# Substitutions in an antibody Fv modelled against a clostridial glutaredoxin domain

The target was a glutaredoxin domain-containing protein from Clostridia, and the site was a largely helical surface mixing charged and nonpolar side chains.

Target sequence: MIKIYSTSWCPACIKAKRFFDMKGWNYEEINVADKHEDREEVFKVSGQRTVPVVDVNGEIIVGFDKKAIEVAFNK

Starting Fv: VH: QVHLVQSGAEVKEPGSSVTVSCKASGGSFKYLIVSWVRQAPGQGLEWMGGIDVMLDETTSAQRFQGRVTFTADESTTTVYMDLSSLRSDDTAVYYCARGRFLRPKKGGRVILVGLDSWGQGTLVTVSS VL: EIVMTQSPATLSLSSGERATLSCRASRSVGTALAWYQQKPGQAPRLLIYDASTRATGFSARFAGSGSGTEFTLTISSLQSEDSAIYYCQQVLPGLGGTFGQGTKVEIK

This is the structural model for those sequences.
Amino acid sequence: MIKIYSTSWCPACIKAKRFFDMKGWNYEEINVADKHEDREEVFKVSGQRTVPVVDVNGEIIVGFDKKAIEVAFNK
Amino acid sequence: QVHLVQSGAEVKEPGSSVTVSCKASGGSFKYLIVSWVRQAPGQGLEWMGGIDVMLDETTSAQRFQGRVTFTADESTTTVYMDLSSLRSDDTAVYYCARGRFLRPKKGGRVILVGLDSWGQGTLVTVSS
Amino acid sequence: EIVMTQSPATLSLSSGERATLSCRASRSVGTALAWYQQKPGQAPRLLIYDASTRATGFSARFAGSGSGTEFTLTISSLQSEDSAIYYCQQVLPGLGGTFGQGTKVEIK
């Protein structure tokens, strides 16, 4: 289960989502520009407010870090 | 619709290198995925690898690892394949082709379409 | 690595006949399977994607079917312009992947 906290205009978020698409990985997108509560949830889960934040089965990865995401997915 | 135009035919000596270019037009270059496929005379299609321009990621088929490099130049909307240490069995027509996928809608399954636009091919002849 | 095996190697038929081409994957590929048509001296053309969806520009005479490990391309009424080599390809992430060795379709 992958969750991504993102905005539609963020270049790193766009790259991350494309990376998931190319892997055939399903994900849930939480667009933080749409809801104030989602912005605070980014801070709660990651300790900072920048996007993307990727949650792979509970493992939190800040930014688009392909290697870290792949390692977390393959656990 | 993307159009791919490749560089002209090459004749090479064993042990040398070749660069084949593939100029793209008619789409957004940064969103391109380009695969390279070769075909020796009278033989089938062989996937060599490719480049995802957006992700700046390359993949090579195991047979070509260490000998092939794929690069992209956004300013000229051109991708390149460099093949080194040429030998006579590298004589082939080399194609670039655009890879495409579809995400039909939110929550929909990604469809991997494949190679839906091909360059005209570049004959590389390595003298025996 | 997934091996794609096509049969027959050559299919020699009369005009108007039904052609059936087979493609087998060594492991399940779901529906991530494409077919290509290649005529002499030309680049291949994408014919079928996602196992059964026909690409733009091909007649309804072409139909793809199958999933998992076994796939079929059918040409319902063979025309002279259908003489070509047909390749299947398992479509991987990054949109590359292994090709079958091809089936040559020719008109007697």

Residues are numbered sequentially along each chain; binder residues are marked VH or VL. The site included target Lys15, Arg18, Phe19, Asp21, Met22 and Lys66 in helices, and Phe64 in a loop. All structures and outcomes were computed rather than measured, and may not reflect real binding.

## Round 1: VH p.Asp52Trp, p.Leu55Glu and p.Arg103Phe

VH Asp52 and VH Arg103 formed salt bridges with target Arg18 and Asp21, respectively, while VH Leu55 lay against target Lys15, Arg18, Phe19 and Phe64. Following these substitutions, predicted binding was weaker than for the starting design, which remained the current lead. No reliable pose emerged. Losing both bridges and adding charge beside aromatic rings were plausible, inseparable causes.

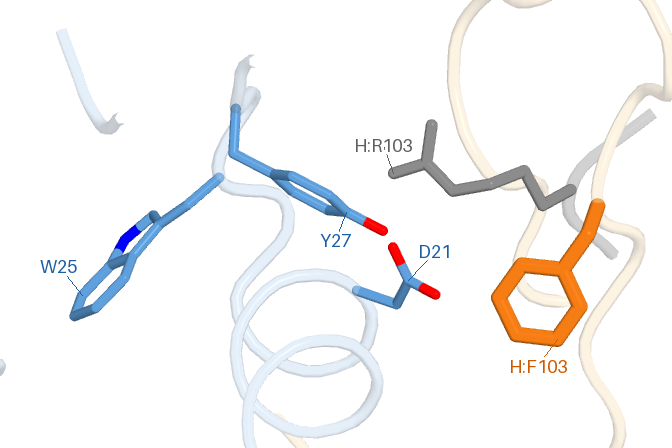
VH p.Arg103Phe overlaid on the earlier pose near target Asp21 and Tyr27, with the old side chain gray, the new orange and target residues blue. Only one of the repeated predictions is pictured each time, with dashes for its possible hydrogen bonds; the text follows the consensus of the predictions, so the two can differ.

## Round 2: VH p.Asp52Met, VH p.Arg103Ile and VL p.Leu95Ile

The same two bridging residues were replaced, along with VL Leu95, which touched target Met22. In our computational screen, this combination was predicted to weaken binding and was dropped. The pose was uncertain; nonpolar side chains could not have replaced the charge pairs, although no single cause was isolated.

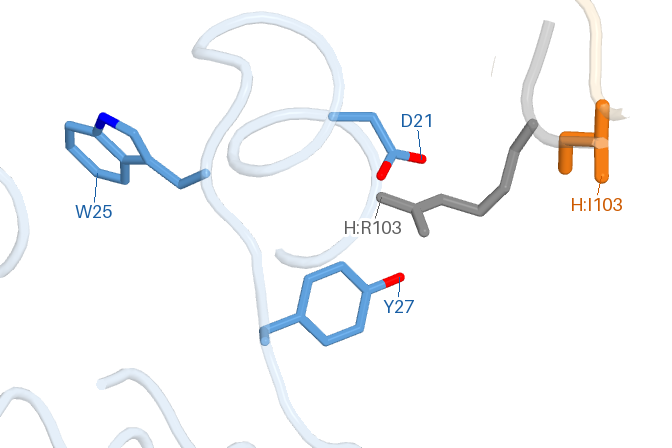
VH p.Arg103Ile overlaid on the earlier pose near target Asp21 and Tyr27.

## Round 3: VH p.Tyr31Gln

VH Tyr31, in CDR-H1, made a backbone hydrogen bond to target Arg18. The predicted binding verdict on glutamine was neutral, leaving the current lead unchanged. Glutamine kept that bond and added another to Arg18, perhaps one worth little in competition with water.

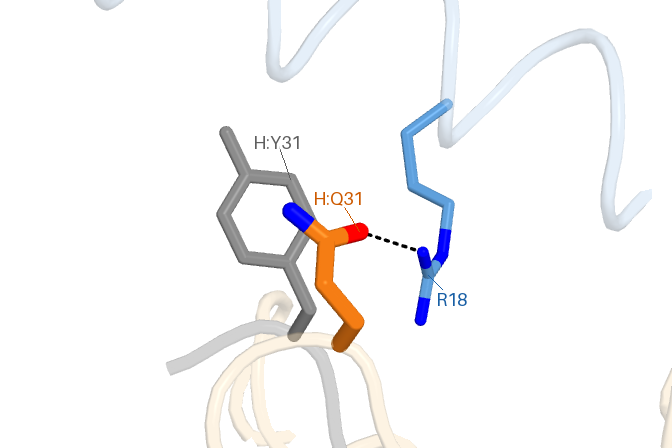
VH p.Tyr31Gln beside target Arg18.

## Round 4: VL p.Leu95Gly

VL Leu95, in CDR-L3, rested on target Met22. With glycine there, the binder was expected to bind more tightly and became the current lead. Glycine made no lasting contact, while VH Val110 and VL Pro93 lost their packing on target Asp21 and Lys23, respectively. The contacts did not explain the gain.

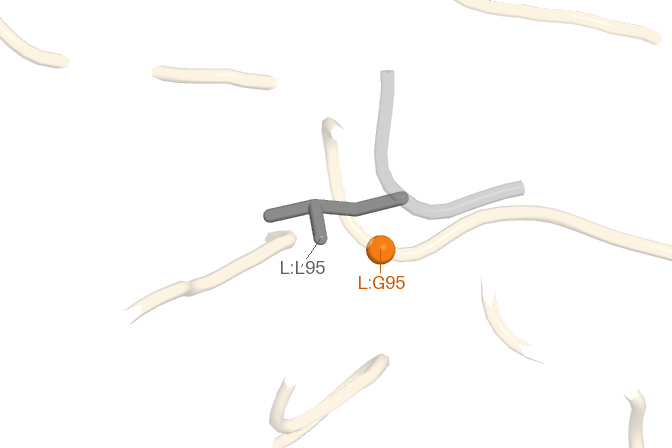
VL p.Leu95Gly, with the old binder overlaid on the new pose and no target residue close enough to draw.

## Round 5: VH p.Glu57Pro

VH Glu57, in CDR-H2, formed a salt bridge with target Lys66. Following the substitution to proline, predicted binding weakened, and the variant was discarded. Its placement was unreliable. Proline removed the charge and may also have constrained the loop.

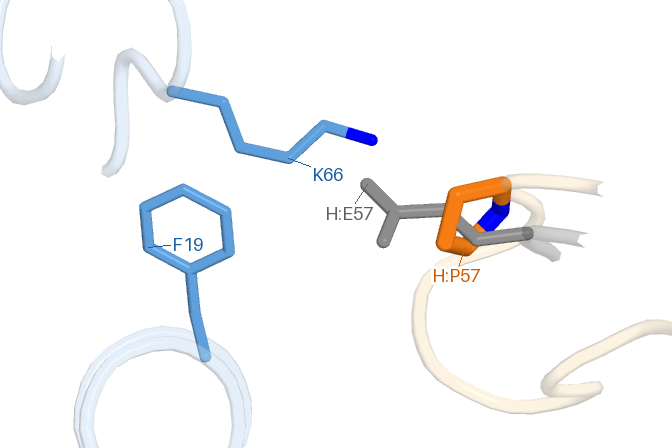
VH p.Glu57Pro near target Phe19 and Lys66.

## Round 6: VH p.Glu57Ala

Alanine next replaced VH Glu57, the partner of target Lys66. This was predicted to weaken binding, so the current lead stood. Alanine made no persistent contact and was probably too short to compensate for the lost bridge.

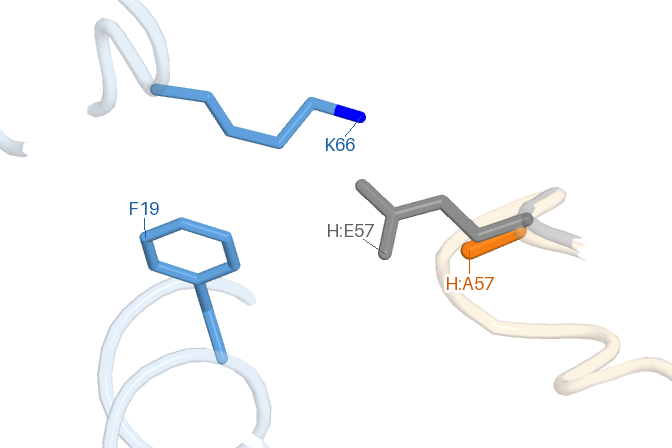
VH p.Glu57Ala near target Phe19 and Lys66.

## Round 7: VH p.Glu57Leu

The same bridging glutamate was changed to leucine. The predicted verdict was favorable, and this variant became the current lead. VH Leu57 packed on target Phe19, while VH Leu55 gained contact with target Met22 and a backbone hydrogen bond to target Lys66. VH Met54 lost contact with target Ile14, and VH Phe101 with target Arg18. Unlike alanine, leucine reached the aromatic ring, which apparently helped outweigh the lost bridge.

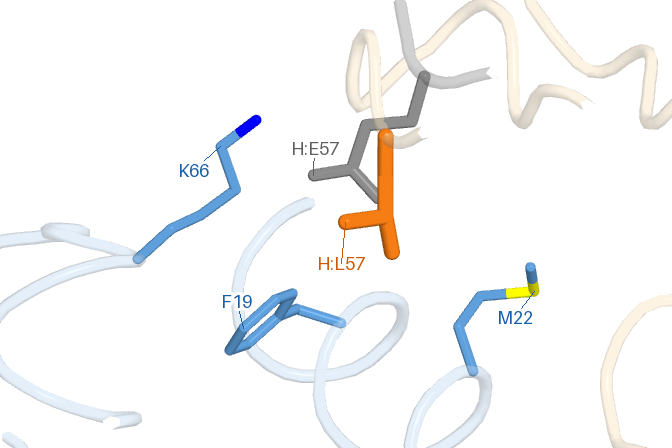
VH p.Glu57Leu with target Phe19, Met22 and Lys66.

## Round 8: VL p.Pro93Phe

VL Pro93, in CDR-L3, contacted target Met22. With phenylalanine, the binder was expected to bind far less tightly and was rejected. No dependable pose was found; the larger ring may have crowded the interface, or the loop may have needed proline's rigidity.

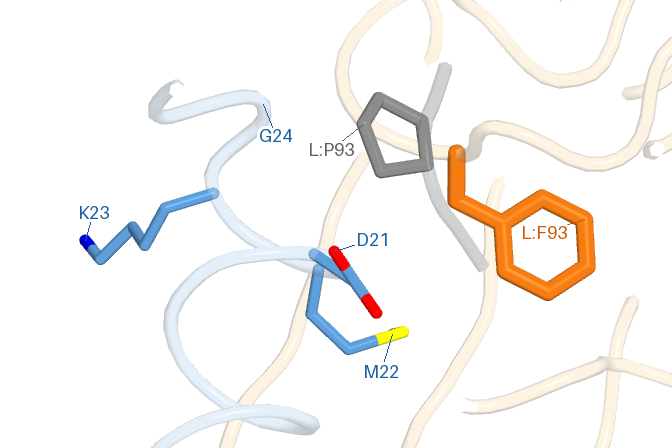
VL p.Pro93Phe near target Asp21, Met22 and Lys23.

## Round 9: VH p.Met54Arg

VH Met54, in CDR-H2, lay against target Lys15 and Arg18. Following the change to arginine, modelled binding was weaker, and methionine was retained. The pose shifted, and the new positive charge sat close to target Arg18, suggesting repulsion.

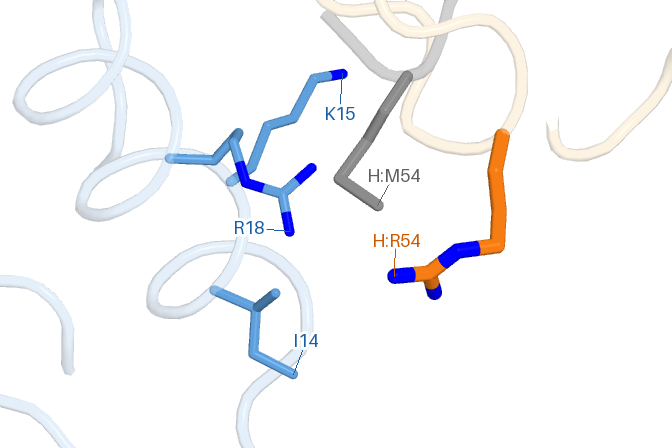
VH p.Met54Arg near target Ile14, Lys15 and Arg18.

## Round 10: VH p.Leu55Phe

VH Leu55 touched target Lys15, Arg18, Phe19, Met22 and Phe64, and made a backbone hydrogen bond to target Lys66. Phenylalanine was predicted to weaken binding greatly and was not kept. The complex could not be placed reliably, plausibly because the ring was too bulky for this enclosed position.

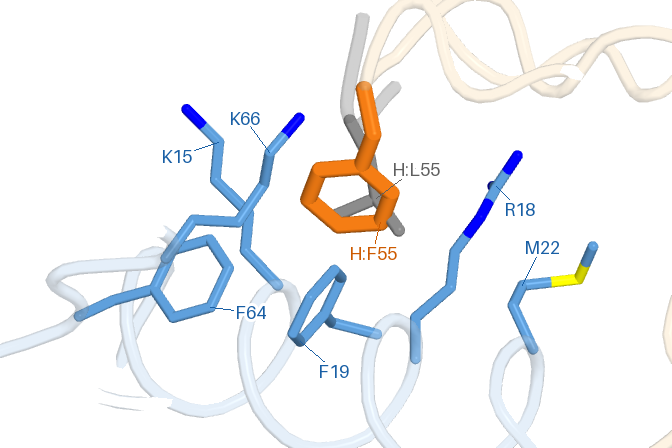
VH p.Leu55Phe among target Lys15, Arg18, Phe19, Met22 and Phe64.

## Round 11: VH p.Asp52Val, p.Leu55Tyr and p.Leu57Trp

VH Asp52 bridged to target Arg18 and touched target Met22, while the two leucines shared target Phe19. The predicted verdict was strongly unfavorable, and the current lead stood. No credible pose emerged. The lost bridge and either large ring could each have contributed.

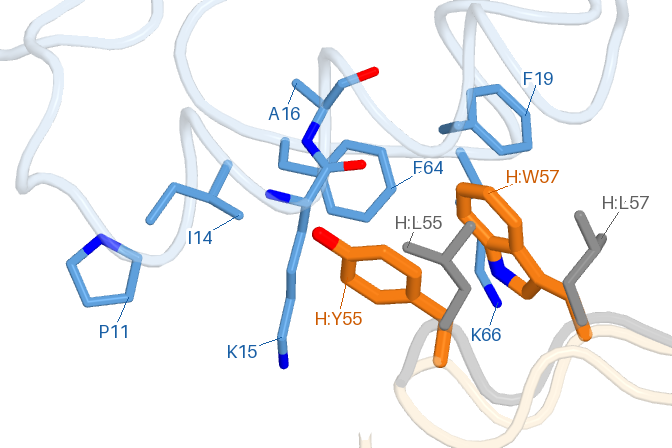
VH p.Leu55Tyr and p.Leu57Trp overlaid on the earlier pose near target Lys15, Phe19, Phe64 and Lys66.

## Round 12: VH p.Met54Lys

Lysine replaced VH Met54 at its contact with target Lys15 and Arg18. The binder was expected to bind much less tightly and was set aside. Its pose was unresolved, but together with the arginine result this suggested that the basic patch repelled positive charge.

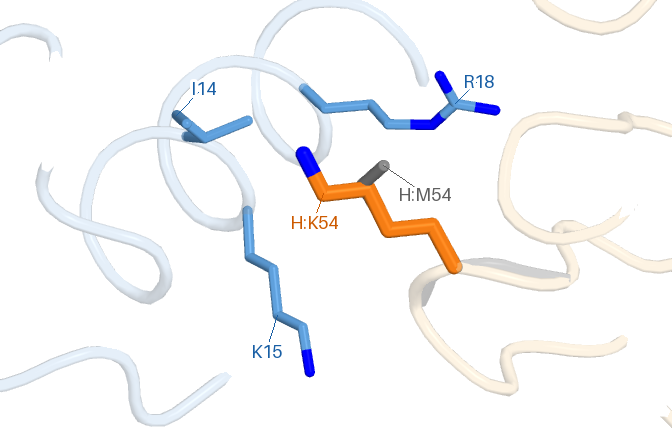
VH p.Met54Lys overlaid on the earlier pose near target Lys15 and Arg18.

## Round 13: VH p.Tyr31Phe, p.Leu55Phe and p.Leu102Arg

VH Tyr31 hydrogen-bonded to target Arg18, VH Leu55 sat against target Phe19 and its neighbors, and VH Leu102 had no stable contact. Following these substitutions, predicted binding fell sharply, and none was retained. The pose was unreliable. VH p.Leu55Phe had behaved similarly alone, so the other two could not be judged.

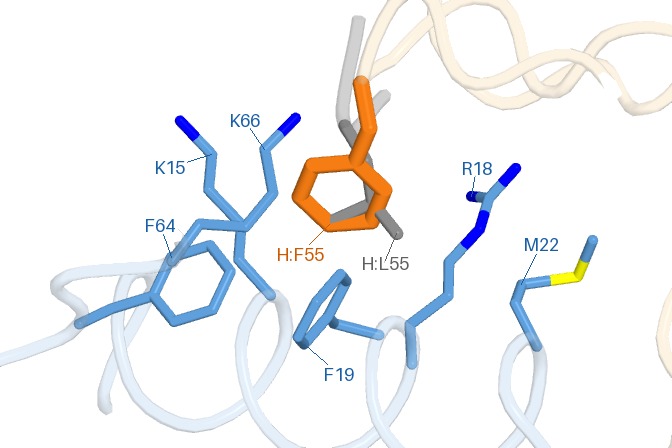
VH p.Leu55Phe near target Arg18, Phe19, Met22 and Phe64.

## Round 14: VL p.Pro93Lys

Lysine replaced VL Pro93 against target Met22. Our screen predicted weaker binding, so proline stayed. Lysine still touched Met22, leaving the decline unexplained by contacts; as with phenylalanine, the loop may have lost useful rigidity.

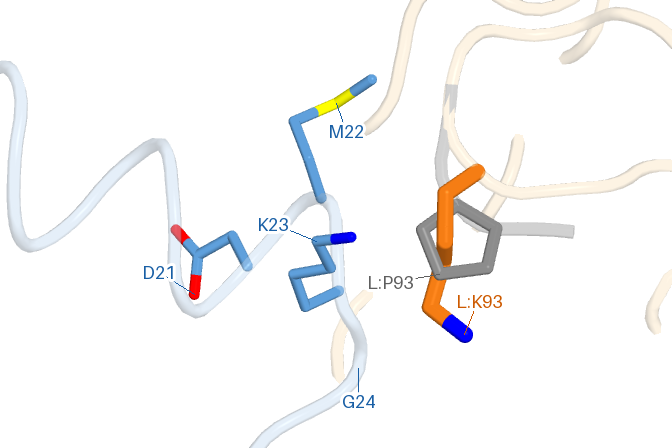
VL p.Pro93Lys near target Asp21, Met22 and Lys23.

## Round 15: VH p.Leu55Ile

VH Leu55, set among target Lys15, Arg18, Phe19, Met22 and Phe64, was exchanged for its isomer. The predicted verdict was favorable, giving a new current lead. Isoleucine kept the same partners and the backbone bond to target Lys66. Its different branching may have fitted better, although the contacts did not show why.

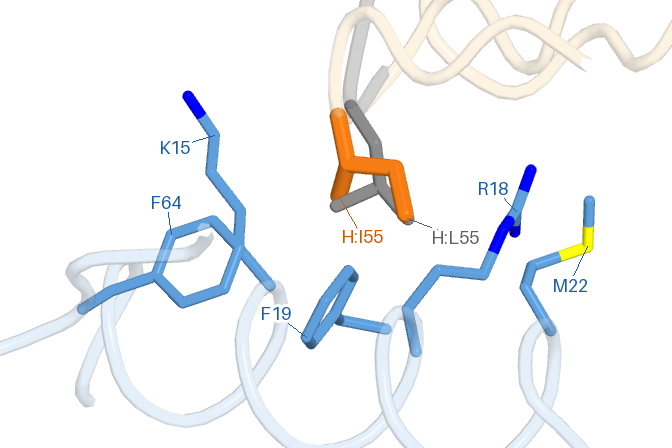
VH p.Leu55Ile among target Lys15, Arg18, Phe19, Met22 and Phe64.

## Round 16: VH p.Asp52Glu

VH Asp52 paired with target Arg18 and touched target Met22. With glutamate, the binder was expected to bind far less tightly, so aspartate was kept. The bridge survived and VL Pro93 gained contact with target Gly24. However, VH Ile55 and VH Phe101 lost target Met22, and VH Asp56 lost a backbone hydrogen bond to target Lys66. The extra methylene probably displaced neighboring contacts.

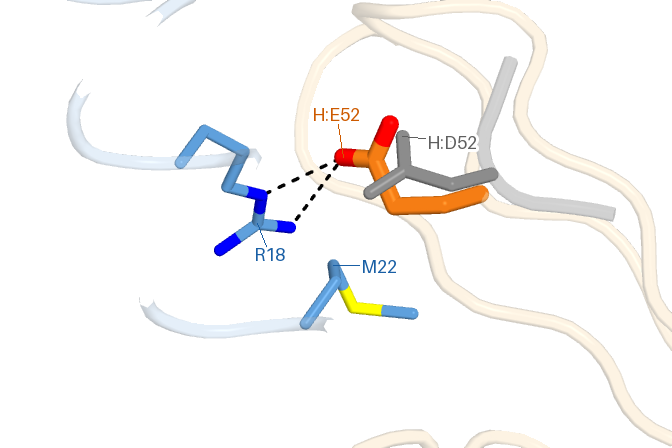
VH p.Asp52Glu with target Arg18 and Met22.

## Round 17: VH p.Lys30Glu, p.Tyr31Gln and p.Val110Leu

VH Lys30 had no consistent contact, VH Tyr31 made its backbone bond to target Arg18, and VH Val110 only grazed target Asp21. Following these substitutions, predicted binding strengthened, and all three were carried forward. VH Glu30 brushed target Lys15, VH Gln31 kept the backbone bond, and VH Leu110 packed on target Asp21. Better charge matching or longer reach may have helped, but neither was isolated; glutamine alone had been neutral in an earlier background.

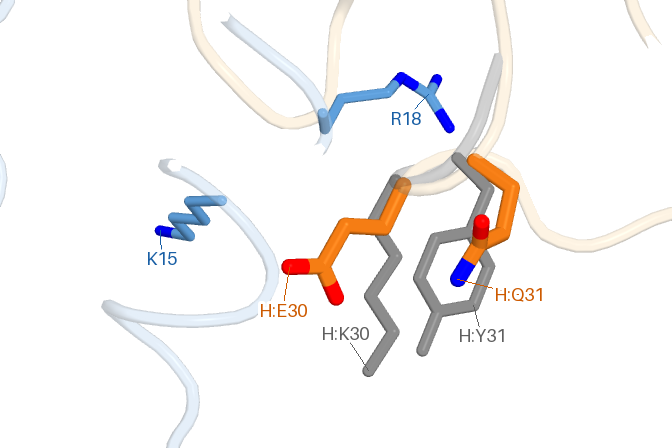
VH p.Tyr31Gln and p.Lys30Glu near target Lys15 and Arg18.

## The final design and what the predictions favored

The round 17 variant was best overall, with a confidently modelled interface and far stronger predicted binding than the start. It carried VH p.Lys30Glu, p.Tyr31Gln, p.Leu55Ile, p.Glu57Leu and p.Val110Leu, plus VL p.Leu95Gly.

Final Fv: VH: QVHLVQSGAEVKEPGSSVTVSCKASGGSFEQLIVSWVRQAPGQGLEWMGGIDVMIDLTTSAQRFQGRVTFTADESTTTVYMDLSSLRSDDTAVYYCARGRFLRPKKGGRLILVGLDSWGQGTLVTVSS VL: EIVMTQSPATLSLSSGERATLSCRASRSVGTALAWYQQKPGQAPRLLIYDASTRATGFSARFAGSGSGTEFTLTISSLQSEDSAIYYCQQVLPGGGGTFGQGTKVEIK

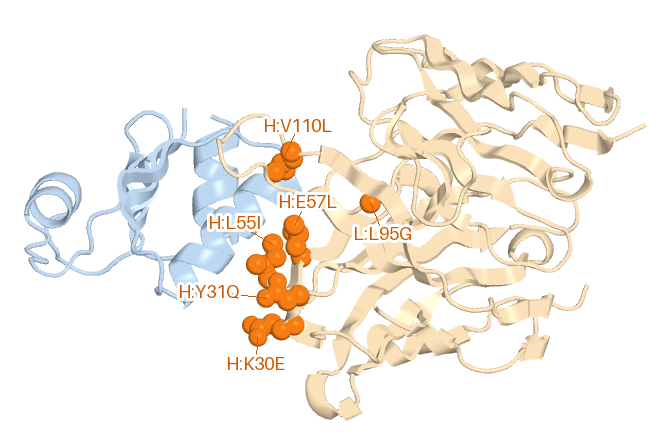
The final complex, with the target pale blue, the binder pale orange and side chains differing from the start as orange spheres.

CDR-H2 carried much of the interface. The predictions favored a short acid at VH 52 for target Arg18, uncharged methionine at VH 54, isoleucine at VH 55 against target Phe19, Met22 and Phe64, and leucine at VH 57 reaching Phe19. In CDR-L3 they favored proline at VL 93 and glycine at VL 95. VH Ile33 and VH Phe101 also covered target Met22, and VH Arg103 paired with target Asp21, but these were never tested individually.

The predictions argued against positive charge at VH 54, aromatic bulk at VH 55 or VL 93, a longer acid at VH 52, and surrendering the salt bridge at VH 57 without gaining nonpolar contact in return.